# Nanobody interface with a sigma-70 region 4 domain-containing protein

The target is an RNA polymerase sigma-70 region 4 domain-containing protein from Alphaproteobacteria.

Target sequence: MEQSASGPEQERNAAIYVAVMDGATFGQLAEKYGISRVRVKKAYAREREKAWEARRRGESSYRDRPFPADV

Starting nanobody (VHH) binder, numbered sequentially along the chain: QVQLVETGGGSVQAGDSLTLSCAASERLFRFLDLGWYRQVPGKEREPVAALNTGSGRTNYADSVEGRFTISRDNAKNTMYLRMSSLKPEDTAVYYCAASWGLGSSWSYRYWGQGTQVTVSS

A model of the two together, with the target as the first chain:
Amino acid sequence: MEQSASGPEQERNAAIYVAVMDGATFGQLAEKYGISRVRVKKAYAREREKAWEARRRGESSYRDRPFPADV
Amino acid sequence: QVQLVETGGGSVQAGDSLTLSCAASERLFRFLDLGWYRQVPGKEREPVAALNTGSGRTNYADSVEGRFTISRDNAKNTMYLRMSSLKPEDTAVYYCAASWGLGSSWSYRYWGQGTQVTVSS
């Protein structure tokens, strides 16, 4: 299974994930990127799933962060 | 954590040009909202220039508009402030700043340690 993250949308979604973990709201990111809040939530959820899967495989020592209130 | 390091400060004469650099330790640099601030001792830190990554829009303080230009090179993870027609009033410590999301305010989360710019008559 390929886990390429080379596309521009993939990098944006990674940035959304980091921003949420850093305290940004879905609304702020929706405004910033000109996309719907629903699309921001979906991007965050996909990136969170990737991070969880990497932890389960032992590939990363990323620390858990509290989920945002509306996740 | 985003780490920011300013370089390029120094002493110049009125009318000279100087370019500041801000190197970021962040591979997703192109998604950061970016800004430059400056501070004169005894005064509050003031905004100088901003670059909104989402819209690509730039904003400048009235005192520097037409003389300063904010830009970036995403391949080098570096932001720049090109300062021309420098005046003694531009003497300050200059800070670069970044955030993943600003919302409706100039609420930058990450800051450099600053670089001194001194403009003599």

All structures and effects on binding described here are computer predictions, not measurements.

## CDR3 and CDR1 contacts

L102G removes a side chain in the binder's CDR3 that only grazes the target's Gln28. The result is probably a better binder. Gly102 lies lightly against target Ala24 and Gln28, while binder Arg27 gains a salt bridge to Glu11 and binder Trp100 stops packing on Asp22. The leucine seems to contribute little, and glycine may let the loop settle more comfortably. This variant becomes the parent, the design on which further replacements are made.

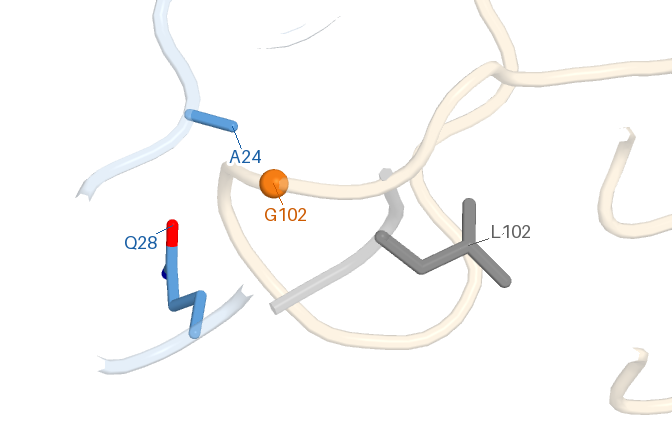
L102G near target Ala24 and Gln28, with the old binder laid onto the new pose, the old side chain in gray, the new in orange and target residues in blue. Dashes in these pictures mark polar contacts in a single prediction; the discussion ignores those that don't recur across predictions.

F31D replaces a CDR1 ring that packs against target Glu11, Arg12, Ala15 and Tyr33, at a position whose backbone hydrogen-bonds to Lys32. With this replacement, the binder is predicted to bind far worse. Asp31 keeps the backbone bond and the Ala15 contact and hydrogen-bonds to Tyr33, but puts a negative charge beside Glu11. Repulsion and the loss of broad aromatic packing are the likely causes.

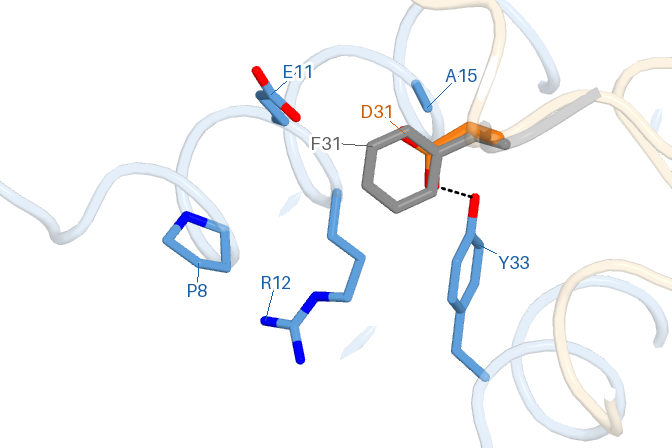
F31D with target Pro8, Glu11, Arg12, Ala15 and Tyr33.

R109K changes a CDR3 arginine that packs on target Asp22, forms a salt bridge with it and hydrogen-bonds to its backbone. The R109K variant is expected to bind about as well as the parent. Lysine retains the packing and salt bridge, which suggests that the backbone bond is dispensable. The parent keeps its arginine.

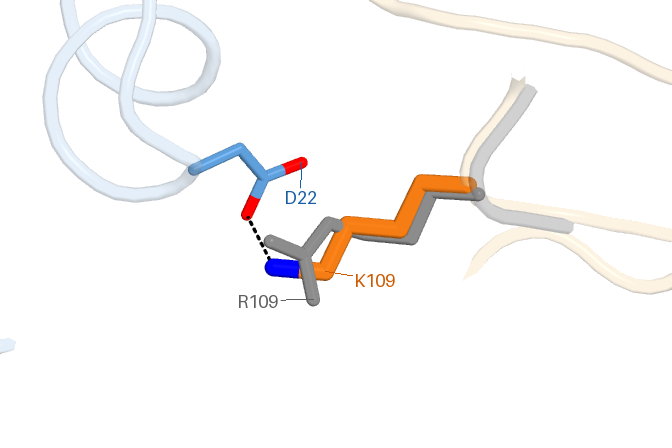
R109K beside target Asp22.

Y110H alters the next CDR3 residue, which also hydrogen-bonds to target Asp22. This is probably a neutral change, and it is not carried forward. Histidine makes the same kind of bond, so either polar ring appears to serve. Binder Arg27 loses its salt bridge to Glu11 and Trp100 regains packing on Asp22, with no evident net effect.

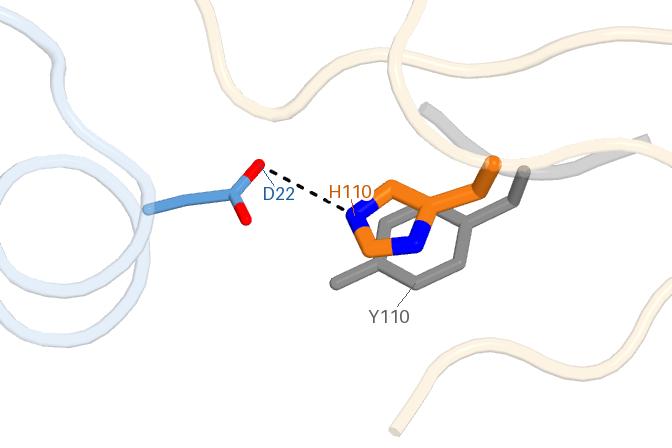
Y110H beside target Asp22.

G102W puts a large ring where the parent's glycine skims target Ala24 and Gln28. If it is made, the binder is predicted to bind worse. For all its size, tryptophan only brushes Gln28, so it probably costs the loop some freedom without adding useful packing.

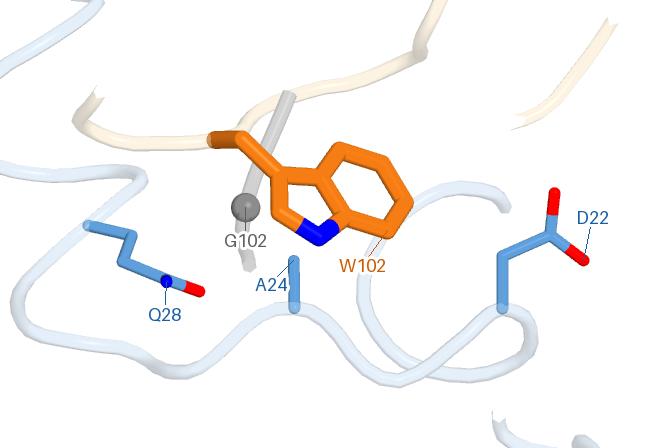
G102W with target Asp22, Ala24 and Gln28.

## CDR2 beside target Lys32

G54D adds an acid at a CDR2 position in faint contact with target Lys32. The G54D variant is predicted to bind far worse, and it cannot be placed reliably on the target. A nearby lysine evidently does not guarantee a useful salt bridge. The carboxylate may lose water without finding a partner, though there are no dependable contacts to confirm this.

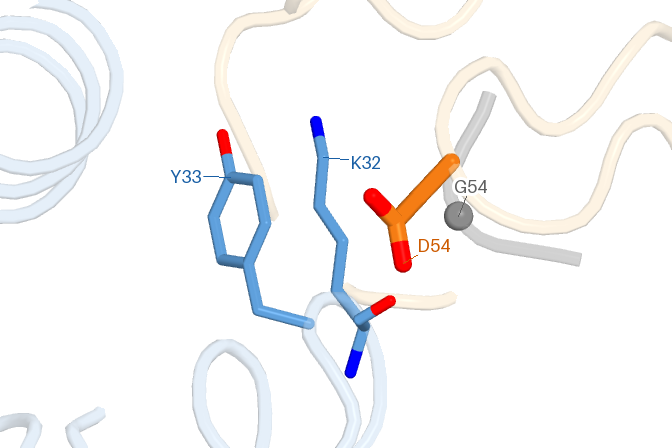
G54D with target Lys32 and Tyr33.

## CDR1 along the target's helices

L28F enlarges a CDR1 side chain that rests on target Glu11 and Ala14. This probably makes a far worse binder. Phenylalanine keeps Ala14 but trades Glu11 for Val18, and neighboring Arg27 loses its salt bridge to Glu11. The ring may be too bulky to lie where leucine does on this helix.

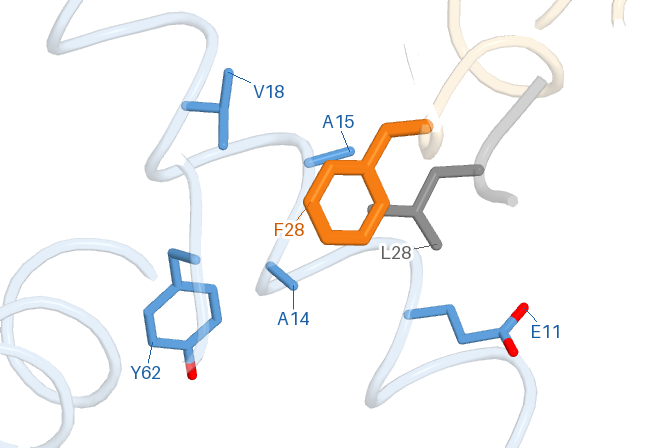
L28F with target Glu11, Ala14, Ala15, Val18 and Tyr62.

L28V shortens the same leucine over target Glu11 and Ala14. If this replacement is made, binding is expected to be far worse. No trustworthy binding pose emerges. Valine branches close to the backbone and may not reach the helix, so with the phenylalanine result it suggests that shape matters here as well as hydrophobicity.

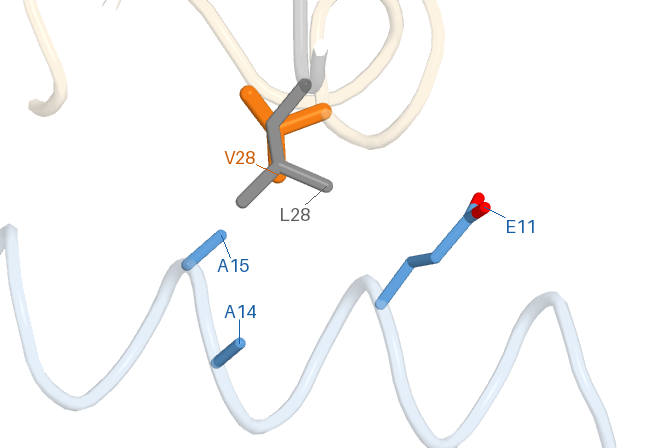
L28V with target Glu11, Ala14 and Ala15.

R30L removes the CDR1 arginine that forms a salt bridge with target Glu11. The R30L variant is predicted to bind far worse, and its position on the target is uncertain. A long, positive side chain plausibly suits this acidic spot, and leucine has neither the reach nor the charge.

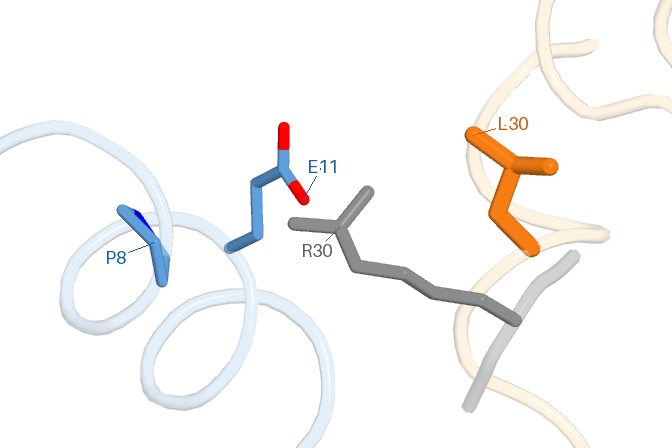
R30L with target Pro8 and Glu11.

D33E lengthens the CDR1 acid that forms a salt bridge with target Lys32. The variant is probably a far worse binder, and modelling fails to settle on a pose. Since the charge is unchanged, the extra methylene may carry the carboxylate out of position.

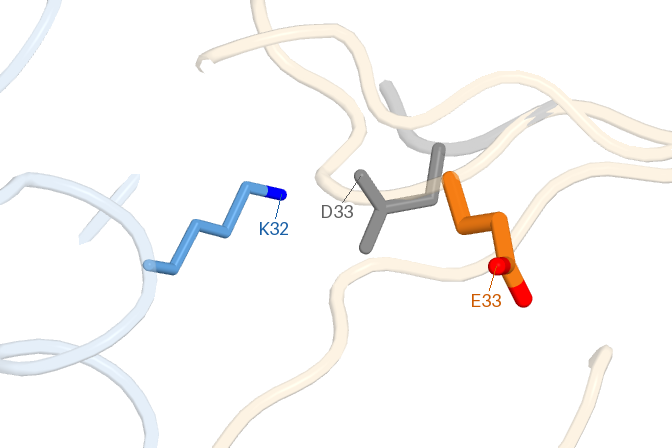
D33E laid onto the parent's pose, beside target Lys32.

## CDR3 and Asp33 around target Asp22 to Lys32

G102V introduces a small branched side chain at the binder glycine that skims target Ala24 and Gln28. With valine here, the binder is predicted to bind worse. Val102 packs on Lys32, but the new contact brings no net benefit. Leucine, tryptophan and valine all trail glycine, which suggests that the loop needs glycine's small size or backbone freedom.

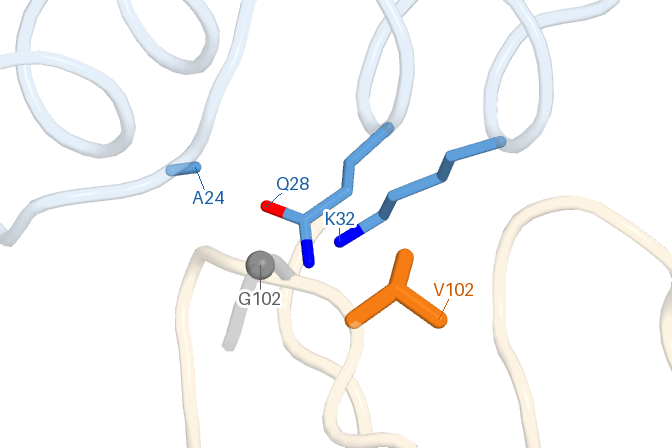
G102V with target Ala24, Gln28 and Lys32.

R109F swaps the binder arginine paired with target Asp22 for an aromatic ring. The R109F variant is expected to bind worse. Phenylalanine still packs on Asp22 but makes neither the salt bridge nor the backbone bond, and binder Leu28 loses contact with Ala14. Because lysine is tolerated, the missing charge is the likeliest cause.

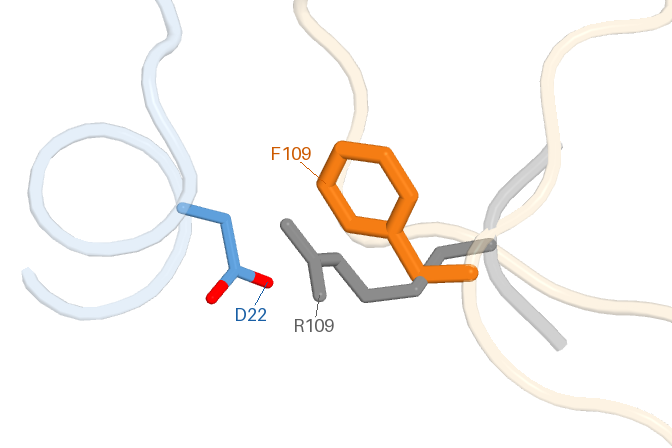
R109F beside target Asp22.

D33S replaces the binder's acidic partner for target Lys32 with a short, neutral side chain. This is probably a far worse binder, with no dependable pose. Serine can hydrogen-bond but cannot form a salt bridge, which presumably leaves the lysine without its countercharge.

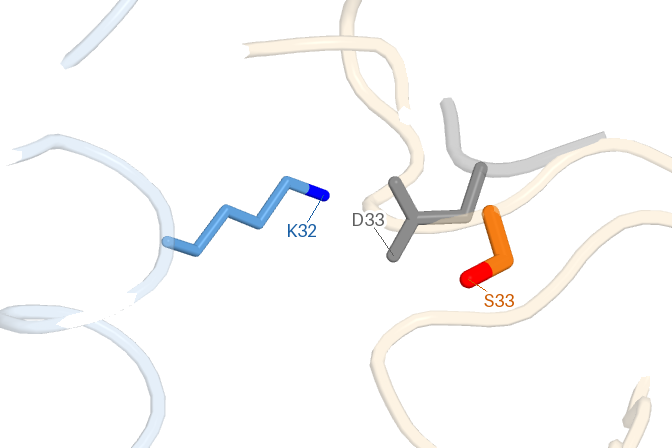
D33S laid onto the parent's pose, beside target Lys32.

G103Y adds a ring at another CDR3 glycine, one that just reaches target Gln28. If it is made, the binder is predicted to bind worse. Tyr103 gains a hydrogen bond to the backbone of Asp22, so the contacts do not explain the decline. Reduced loop flexibility is one possibility.

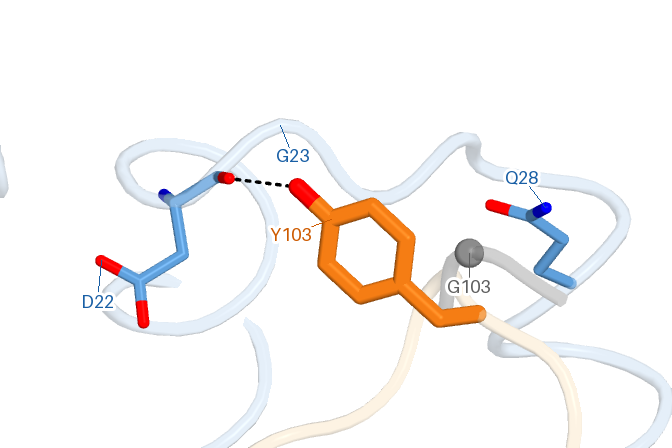
G103Y with target Asp22, Gly23 and Gln28.

D33Q puts a neutral amide in place of the binder aspartate that pairs with target Lys32. The D33Q variant is predicted to bind far worse and again lacks a reliable pose. Glutamate changes the length, serine removes the charge and glutamine does both, so the site appears to need aspartate's combination of short reach and negative charge.

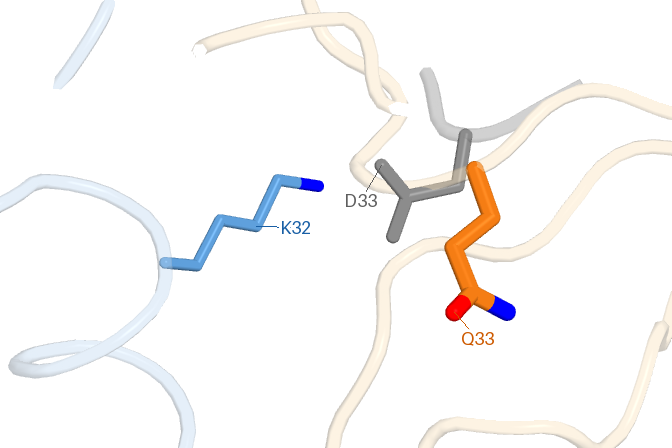
D33Q laid onto the parent's pose, beside target Lys32.

## CDR2 and CDR3 at the Gln28 to Tyr33 helix

G54P places a rigid ring at the CDR2 glycine that grazes target Lys32. The result is probably a better binder. Pro54 packs on Lys32 and Tyr33, and binder Thr53 gains a backbone hydrogen bond to Lys32 as Trp100 loses its own. The lysine's carbon chain and the tyrosine ring likely offer a nonpolar surface that suits proline and not aspartate, and proline may also steady the loop. This variant becomes the parent.

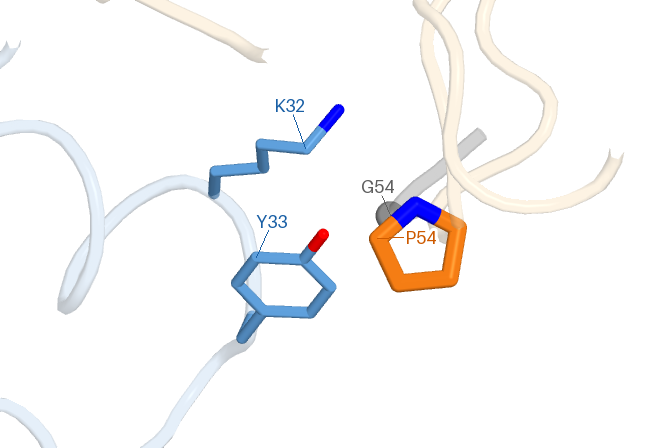
G54P with target Lys32 and Tyr33.

G101V adds a branched side chain at a CDR3 glycine only loosely touching target Ala24, Leu29 and Lys32. If it is made, the binder is expected to bind better. Val101 packs on Ala24, Gln28 and Leu29, apparently filling a largely nonpolar space that glycine leaves empty. Binder Trp100 recovers its Asp22 packing and its backbone bond to Lys32, while Thr53 gives up its bond.

In CDR1 of this variant, Leu28 loses its packing on target Glu11, and Arg30 still lies against Glu11 but without a salt bridge. That bridge alone may therefore not explain the value of Arg30. The G101V variant becomes the parent.

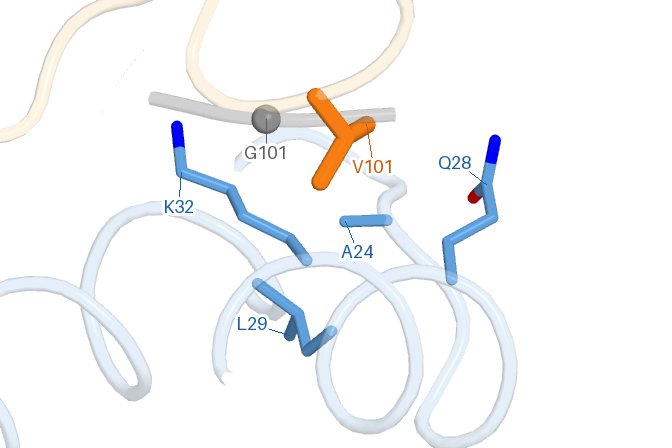
G101V with target Ala24, Gln28, Leu29 and Lys32.

## CDR3 and CDR1 along the Glu11 to Asp22 stretch

R109L puts an aliphatic side chain in place of the binder arginine that packs on and pairs with target Asp22. The R109L variant is predicted to bind worse. Leucine hardly reaches Asp22, and neither a new hydrogen bond from Trp100 to Asp22 nor the restored salt bridge from Arg30 to Glu11 makes up for it. As with phenylalanine, the lost positive charge is the probable reason.

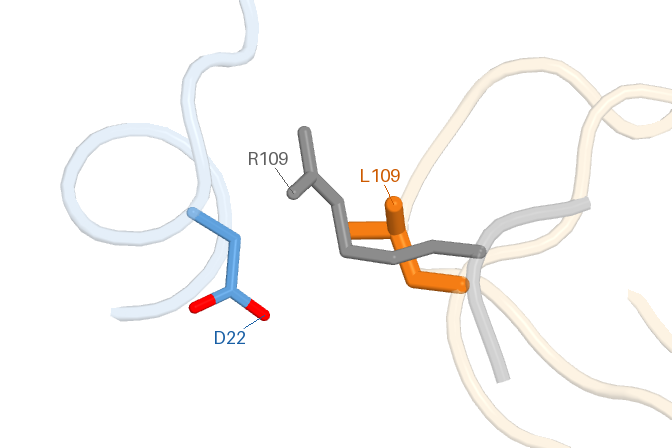
R109L beside target Asp22.

L28P replaces the CDR1 leucine, which in this parent packs on target Ala14 and Ala15. This probably gives a far worse binder. The pose shifts and Pro28 lies against target Phe67 instead. Binder Phe31 loses Arg12 and Tyr33, and Arg27 loses Glu11, although Arg30, Thr53 and Trp100 gain contacts. Like the other replacements here, proline seems unable to reproduce leucine's fit, and it may also distort the loop.

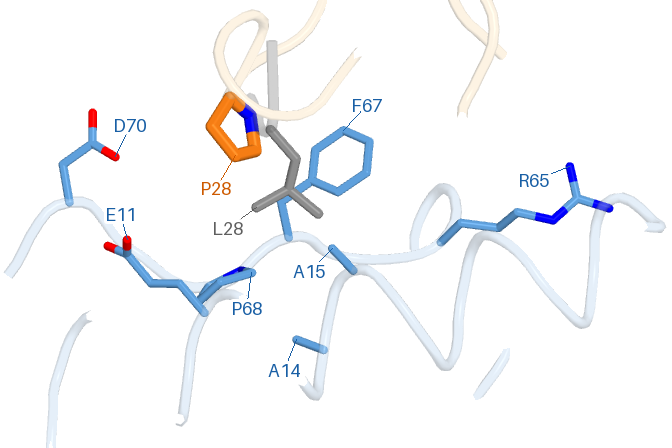
L28P with target Glu11, Ala14, Ala15, Arg65, Phe67, Pro68 and Asp70.

## The overall best design

The best design carries L102G, G54P and G101V. It is predicted to bind far better than the starting nanobody, and its interface is modelled with confidence.

Final binder sequence: QVQLVETGGGSVQAGDSLTLSCAASERLFRFLDLGWYRQVPGKEREPVAALNTPSGRTNYADSVEGRFTISRDNAKNTMYLRMSSLKPEDTAVYYCAASWVGGSSWSYRYWGQGTQVTVSS

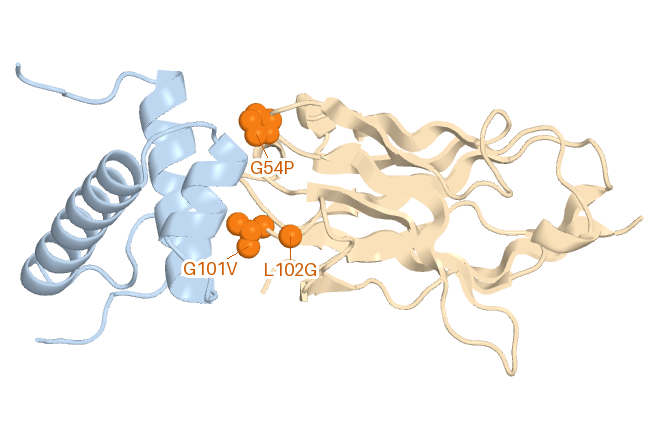
The whole final complex, with the target in pale blue, the binder in pale orange and side chains that differ from the start as orange spheres.

## What the target wants from a binder

In CDR1, the predictions favor leucine at 28 against target Ala14 and Ala15, arginine at 30 beside Glu11, an aromatic ring at 31 across Glu11, Arg12, Ala15 and Tyr33, and aspartate at 33 paired with Lys32. Every replacement tried at these positions is predicted to be very costly, including the conservative L28V and D33E.

Around target Asp22, they favor a positive side chain at binder position 109, either arginine or lysine, and accept tyrosine or histidine as the hydrogen-bonding ring at 110. Binder Trp100 covers Val18, Ala19 and Asp22, and Arg27 pairs with Glu11 while lying close to the like-charged Arg63 and Arg65. Neither binder residue is varied, so their importance is untested.

The predicted gains come from compact nonpolar side chains, proline at 54 on target Lys32 and Tyr33 and valine at 101 on Ala24, Gln28 and Leu29, and from glycine at 102. The predictions argue against aspartate at 31 or 54, uncharged hydrophobic residues at 30 or 109, and added bulk at 102 or 103.